Computed effects of side-chain replacements in a 77-residue minibinder against a Paenibacillus DUF4375 domain-containing protein

The target is a DUF4375 domain-containing protein from Paenibacillus.

Target sequence: MLTKIKEEELMYDNIAWICIMPFILKIQGKSMETKFDLYWKLNDGQRGLYMFYSYHNHTKSIFEFFWFAFYFMSEVRSWIGLKNGMSFFNEPEIINIYEELETLIESKYKSVDGTWLKASPSDIEKDKELFVSVNKLYIRYNTQVPHTIKEMNSYIRNHKEEFIEFE

Starting design: MEEPNEAFFEAYLDYYLARYAKGKEFTEEHADILIDHFLFIMSRDFEEWLDEKGEEIAEKYGEEVVEKLRKVYEERQ

Computed backbone of the complex, before any changes:
Amino acid sequence: MLTKIKEEELMYDNIAWICIMPFILKIQGKSMETKFDLYWKLNDGQRGLYMFYSYHNHTKSIFEFFWFAFYFMSEVRSWIGLKNGMSFFNEPEIINIYEELETLIESKYKSVDGTWLKASPSDIEKDKELFVSVNKLYIRYNTQVPHTIKEMNSYIRNHKEEFIEFE
Amino acid sequence: MEEPNEAFFEAYLDYYLARYAKGKEFTEEHADILIDHFLFIMSRDFEEWLDEKGEEIAEKYGEEVVEKLRKVYEERQ
Repeated sequence: MLTKIKEEELMYDNIAWICIMPFILKIQGKSMETKFDLYWKLNDGQRGLYMFYSYHNHTKSIFEFFWFAFYFMSEVRSWIGLKNGMSFFNEPEIINIYEELETLIESKYKSVDGTWLKASPSDIEKDKELFVSVNKLYIRYNTQVPHTIKEMNSYIRNHKEEFIEFE
Repeated sequence: MEEPNEAFFEAYLDYYLARYAKGKEFTEEHADILIDHFLFIMSRDFEEWLDEKGEEIAEKYGEEVVEKLRKVYEERQ
């Protein structure tokens, strides 16, 4: 399955999003089983884009950065997919950020027997140490993301057959 | 069926609307972001959900919030 694009779109700064957007939009509002079925039909590079944008699109504030990371770790159990995707693109700096965020959240919300404690979006306002720690990661994340996107764009442009069909 | 992901979204919804809709102008960008989160987390139709929840949201945060959510969703279709 490849994304059909116009030739001029290849050089757009958002080509990585353009390549994965049709698949992400296709499964919006669908069950987790439907989302997994699509994911398994993607190739490794497409899976990396899918995971990256599935999380990144929900990081418009520190609260969403925190809350959706907790959701990925505790509810859908898919945080590893982010790290695997960025490993495919050879993006170690964002992997480090994902790992530090994971360690931080697990230390607070995952008990020793592997069960998840209840969290609230408001926890980040109420716990000053949590806020400071997450905010440092959020600043690093926002600084790093443009570089990661640029590298994914470069990979796509050099491996068009894995992502693209021209109209 | 009521699932943990619905509780997860509803906790976020209350937080989000309390922060951006109470005593402030609820913008199209606010609505668009909230709809993105709904479509990511929830596995049900947004308009059907809004029909069920609209009166509660309107009582807490105002009719204009519900109207804007519906308008922005329809524009995305």

All structures and effects described here are computed, not measured: each effect comes from comparing how well a structure prediction model rates the interface with and without the change.

The first mutant carries F8L in helix 1 of the binder, and its predicted binding is weaker than that of the starting design, which serves as the first baseline. F8 lies against W67, F70 and Y71 of the target, an aromatic group on its helices. The model does not place L8 reliably, so no contact can be assigned to it. Leucine is greasy but lacks the flat ring that can stack on aromatic neighbours, which probably explains the loss. The baseline keeps F8.

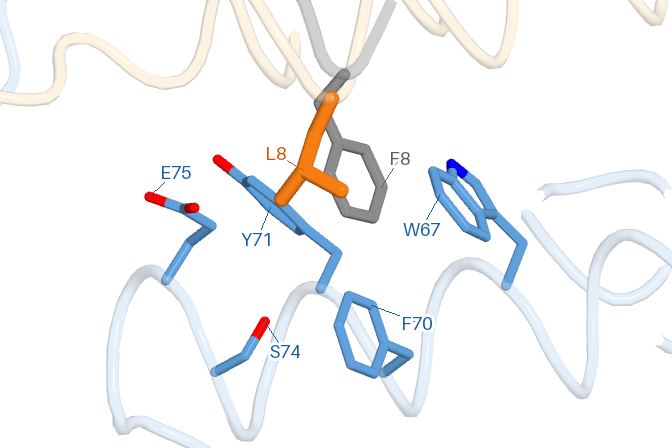
Close-up of F8L, with the old side chain in gray, the new one in orange and target residues W67, F70, Y71, S74 and E75 in blue. Only one of the repeated predictions is pictured each time, with dashes for its possible hydrogen bonds; the text counts only contacts that most of the models share.

Y16E, also in helix 1, is predicted to be harmful. Y16 sits at the edge of the interface, with only slight contact to the target's E64, and E16 has no dependable position in the model. The replacement brings a negative charge near the negatively charged E64, so repulsion is a likely reason. Y16 stays.

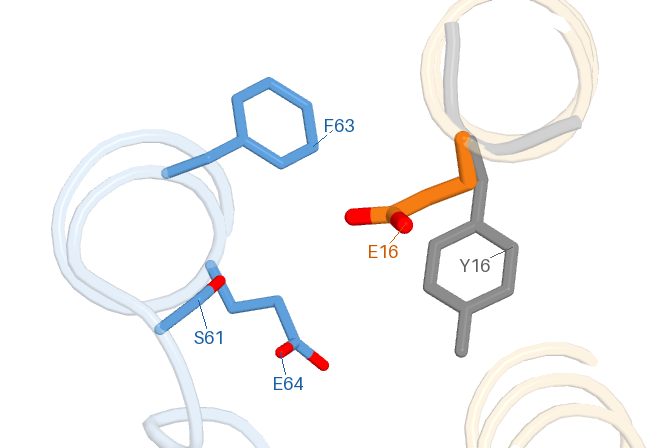
Close-up of Y16E, with target residues S61, F63 and E64.

In helix 2, I33N brings a predicted gain. I33 rests on K60, a loop residue of the target; N33 gives up that contact and forms a hydrogen bond to E64 instead. A polar side chain probably suits this charged surroundings better than a greasy one. I33N is carried forward, and the baseline now has N33.

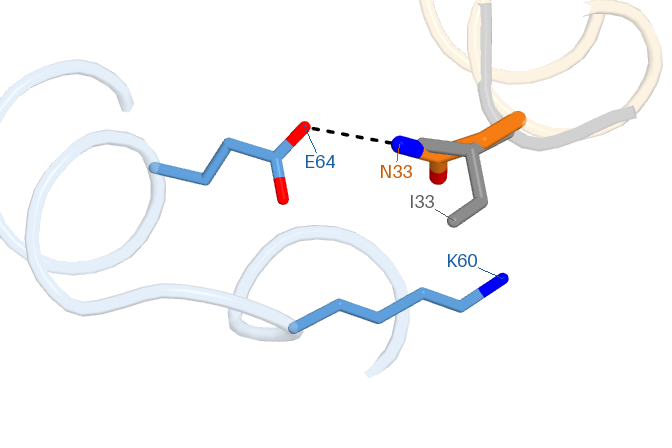
Close-up of I33N, with target residues K60 and E64.

Predicted affinity is lower with L39I, a replacement in helix 2. L39 touches Q28 in a target loop, and its backbone hydrogen-bonds to the backbone of G29. I39 keeps both interactions, so the listed contacts do not explain the loss. The two side chains are equally greasy and differ only in shape, which may matter here. L39 is retained.

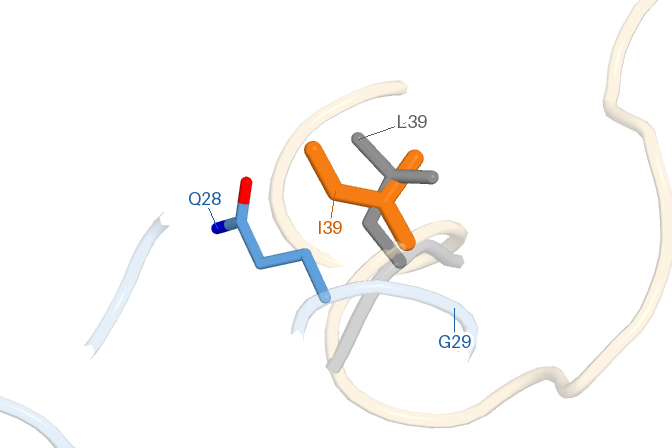
Close-up of L39I, with target residues Q28 and G29.

The mutant with I41T, in helix 2, is predicted to bind more weakly than the baseline. I41 and T41 both lie against F68 and Y71 of the target, so the same partners are touched either way. Threonine is smaller and more polar, however, and probably fills this aromatic surface less well. The baseline keeps I41.

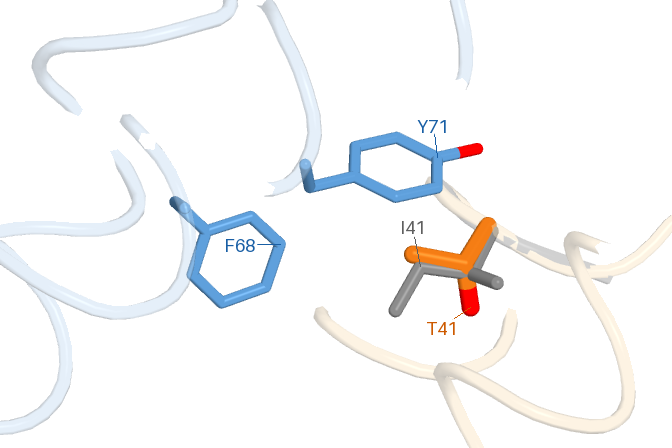
Close-up of I41T, with target residues F68 and Y71.

S43Y, in a binder loop, is predicted to be harmless, leaving affinity about level with the baseline. The side chain of S43 hydrogen-bonds to the backbone of K30 in the target. Y43 loses that bond but covers S31, while Y16 elsewhere in the binder gains contact with F63. The new contacts may simply offset the lost bond. With no clear gain, S43 stays.

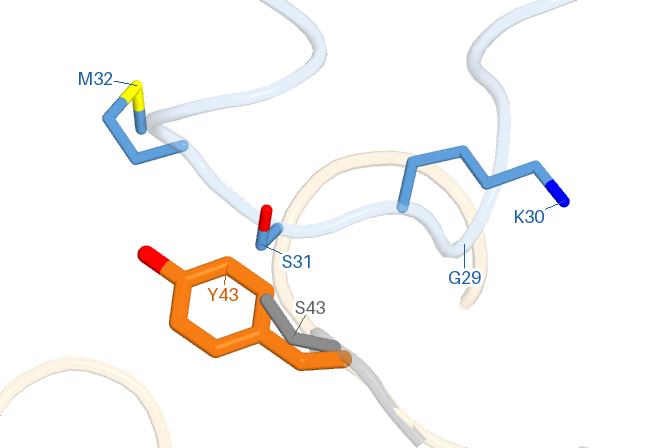
Close-up of S43Y, with target residues G29, K30, S31 and M32.

F40Y, in helix 2, gives a predicted loss. F40 reaches S54, H58, F68, Y71 and F72 of the target, and its backbone hydrogen-bonds to K35. Y40 keeps all of this except the contact with F68. Binder residues P4, F8 and N33 pick up contacts with E75, F70 and K60 respectively, yet these do not rescue the mutant. The added hydroxyl is probably unwelcome in so greasy a setting. F40 remains in the baseline.

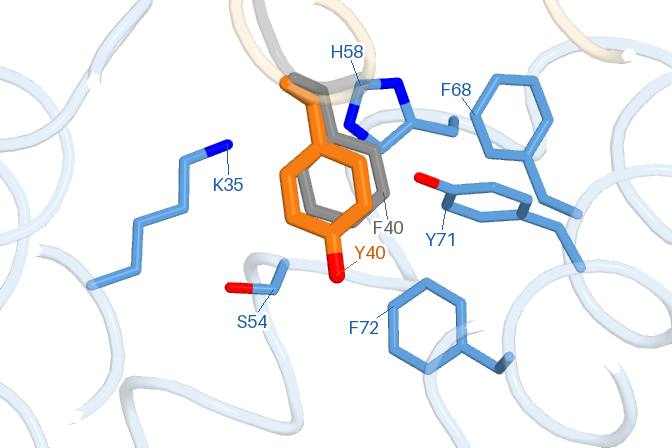
Close-up of F40Y, with target residues K35, S54, H58, F68, Y71 and F72.

The next mutant pairs F8I in helix 1 with F40Y in helix 2, and its predicted binding is far weaker. In the baseline, F8 covers W67 and Y71, while F40 spans S54, H58, F68, Y71 and F72. Neither I8 nor Y40 is placed reliably. F40Y alone already costs affinity in the model, and the drop here is larger, so losing the ring at position 8 probably adds to the damage. Both phenylalanines are kept.

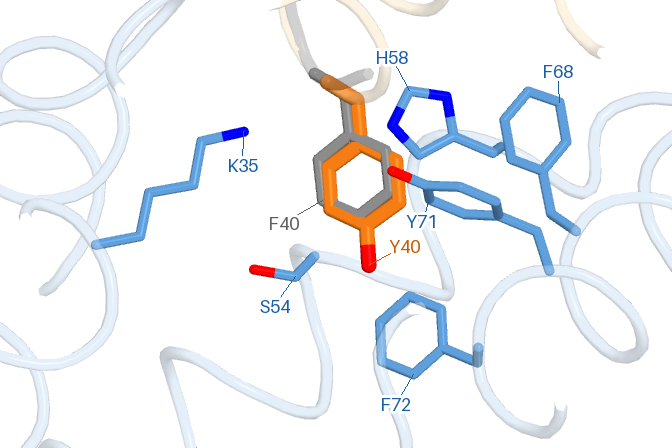
Close-up of F40Y from the mutant that also carries F8I, with target residues K35, S54, H58, F68, Y71 and F72.

H37F and I41P, both in helix 2, are together predicted to be very harmful. H37 hydrogen-bonds to H58 and E64 of the target and also touches F68; I41 lies on F68 and Y71. Neither new side chain has a trustworthy position. Proline tends to disrupt a helix, and phenylalanine cannot hydrogen-bond through its side chain, so either replacement could be responsible; the pair does not separate them. The baseline is unchanged.

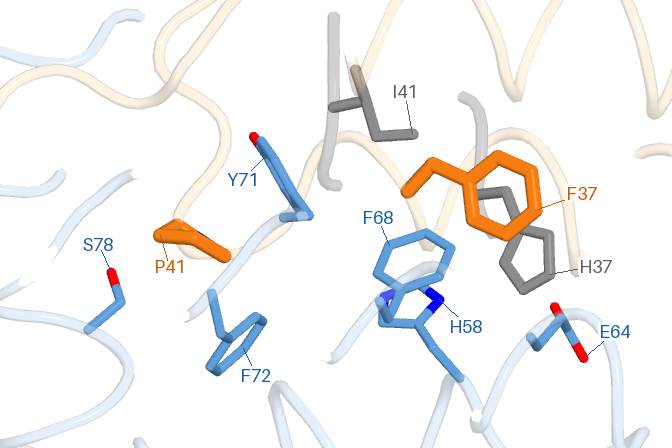
Close-up of H37F and I41P, with target residues H58, E64, F68, Y71, F72 and S78.

With Y15F in helix 1, predicted binding is stronger. Y15 touches F63, P121, S122 and E125 of the target and hydrogen-bonds to E125. F15 keeps every one of those contacts but not the hydrogen bond, and nearby Y12 gains contact with P121. The ring seems to matter more here than the hydroxyl, perhaps because burying a polar group carries a cost. Y15F joins I33N in the baseline.

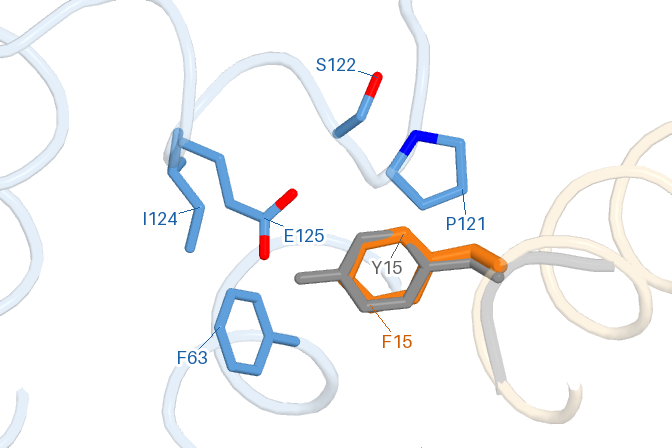
Close-up of Y15F, with target residues F63, P121, S122, I124 and E125.

F8Y and Y12F, both in helix 1, leave predicted affinity essentially unchanged when combined. F8 touches W67, F70, Y71 and E75, and its backbone hydrogen-bonds to W67. Y8 keeps the four contacts and exchanges that bond for one to S74. At position 12, tyrosine and phenylalanine alike touch E64, W67 and P121. Both positions keep an aromatic ring, which may be why little changes, although opposing effects could also cancel. Neither replacement is adopted.

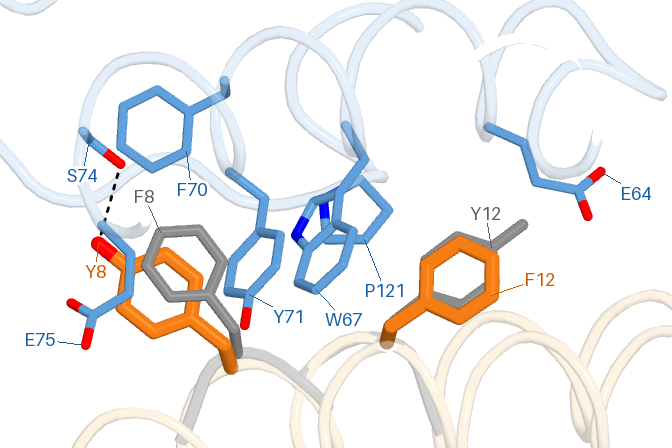
Close-up of F8Y and Y12F, with target residues E64, W67, F70, Y71, S74, E75 and P121.

Y12F returns alongside N5H, again in helix 1, and this pair is predicted to be helpful. N5 has only marginal contact with Y71 and E75 of the target, whereas H5 touches M32, Y71 and E75 and hydrogen-bonds to Y71. F12 keeps the contacts of Y12 with E64, W67 and P121 and adds F63. The larger, aromatic histidine probably covers more of the target than asparagine, but the two replacements are not tested apart, so the gain belongs to the pair. Both are carried forward, giving a baseline with H5, F12, F15 and N33.

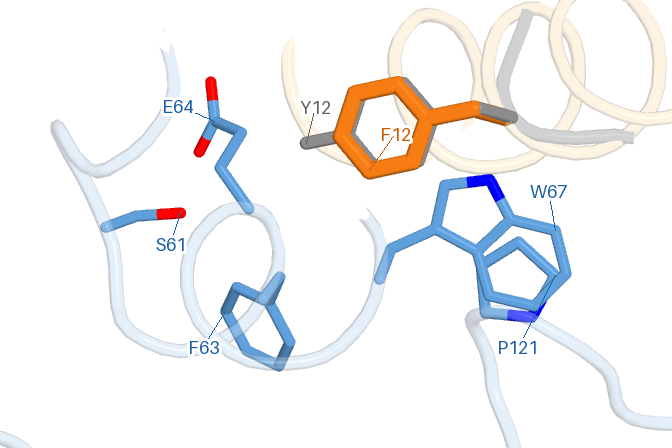
Close-up of Y12F from the mutant that also carries N5H, with target residues S61, F63, E64, W67 and P121.

A11R, in helix 1, makes no real difference to predicted affinity. A11 is a small residue resting on P121 in a target loop. R11 leaves P121, lies against W67 instead and hydrogen-bonds to the backbone of A119. The new contacts may be offset by the cost of holding a long, charged side chain in place. A11 stays.

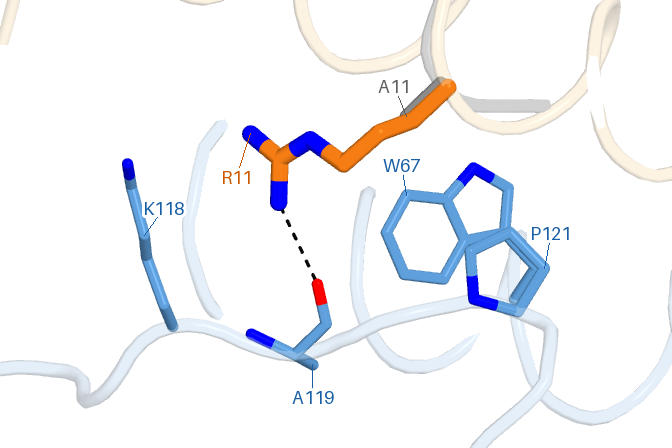
Close-up of A11R, with target residues W67, K118, A119 and P121.

The mutant with H37N and I41T, both in helix 2, shows a predicted loss. N37 keeps the hydrogen bonds to H58 and E64 and the contact with F68, but no longer packs against H58 and E64. T41 still touches F68 and Y71. In helix 1, F8 loses its backbone hydrogen bond to W67 and its contacts with F70 and E75, while F8 and F12 both gain F68; S43 gains S31. I41T is also harmful alone, so it probably contributes here, while the share of H37N remains unknown. The baseline keeps H37 and I41.

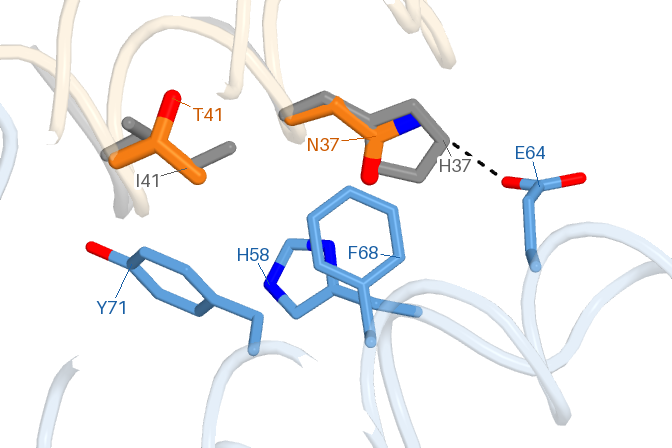
Close-up of H37N and I41T, with target residues H58, E64, F68 and Y71.

F15S in helix 1 and L39I in helix 2 together lower predicted affinity. F15 touches F63, P121, S122 and E125; S15 retains only P121. I39 again matches L39 in its contacts with Q28 and G29. Elsewhere, F12 exchanges P121 for F68, and F8 loses its backbone hydrogen bond to W67. Serine is too small and polar to replace the phenylalanine ring, a likely part of the loss, but L39I is also harmful alone, so the blame cannot be divided. Neither replacement is kept.

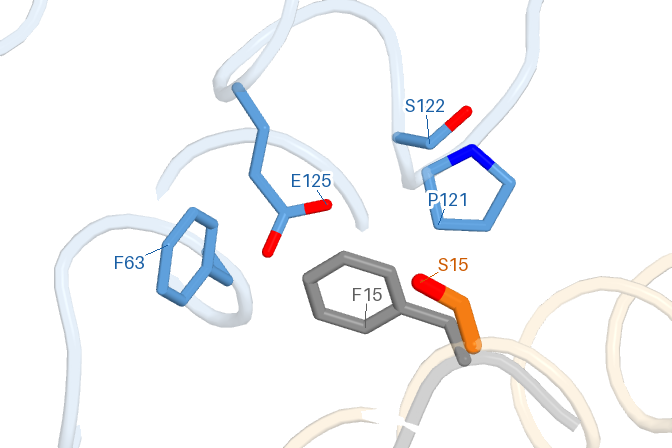
Close-up of F15S from the mutant that also carries L39I, with target residues F63, P121, S122 and E125.

The overall best design is therefore the baseline carrying N5H, Y12F, Y15F and I33N, and its predicted binding is far stronger than that of the starting design.

Final design: MEEPHEAFFEAFLDFYLARYAKGKEFTEEHADNLIDHFLFIMSRDFEEWLDEKGEEIAEKYGEEVVEKLRKVYEERQ

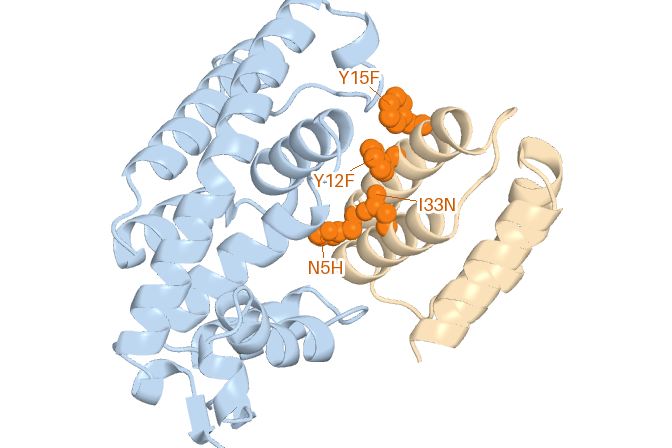
The whole final complex, with the target in pale blue, the binder in pale orange and the side chains that differ from the starting design as orange spheres.

For this target, the predictions favor a binder whose first helix presents aromatic side chains to F63, W67, F70, Y71 and P121. Position 8 needs a ring: phenylalanine serves, tyrosine is tolerated alongside Y12F, and leucine is harmful. Phenylalanine is favored over tyrosine at position 15, and it works at position 12, though never tested there alone. Histidine at position 5 is promising, with the same doubt, since it arrives together with Y12F. Position 11 tolerates either a small residue or arginine.

In the second helix, the predictions favor phenylalanine at position 40, without an added hydroxyl, and isoleucine at position 41, where threonine is harmful against F68 and Y71. Leucine is preferred to isoleucine at position 39, for reasons the contacts do not show. Near E64, asparagine at position 33 is better than isoleucine, and a negative charge at position 16 is best avoided. H37 is worth keeping for its hydrogen bonds to H58 and E64, although its replacements are tested only alongside changes at position 41.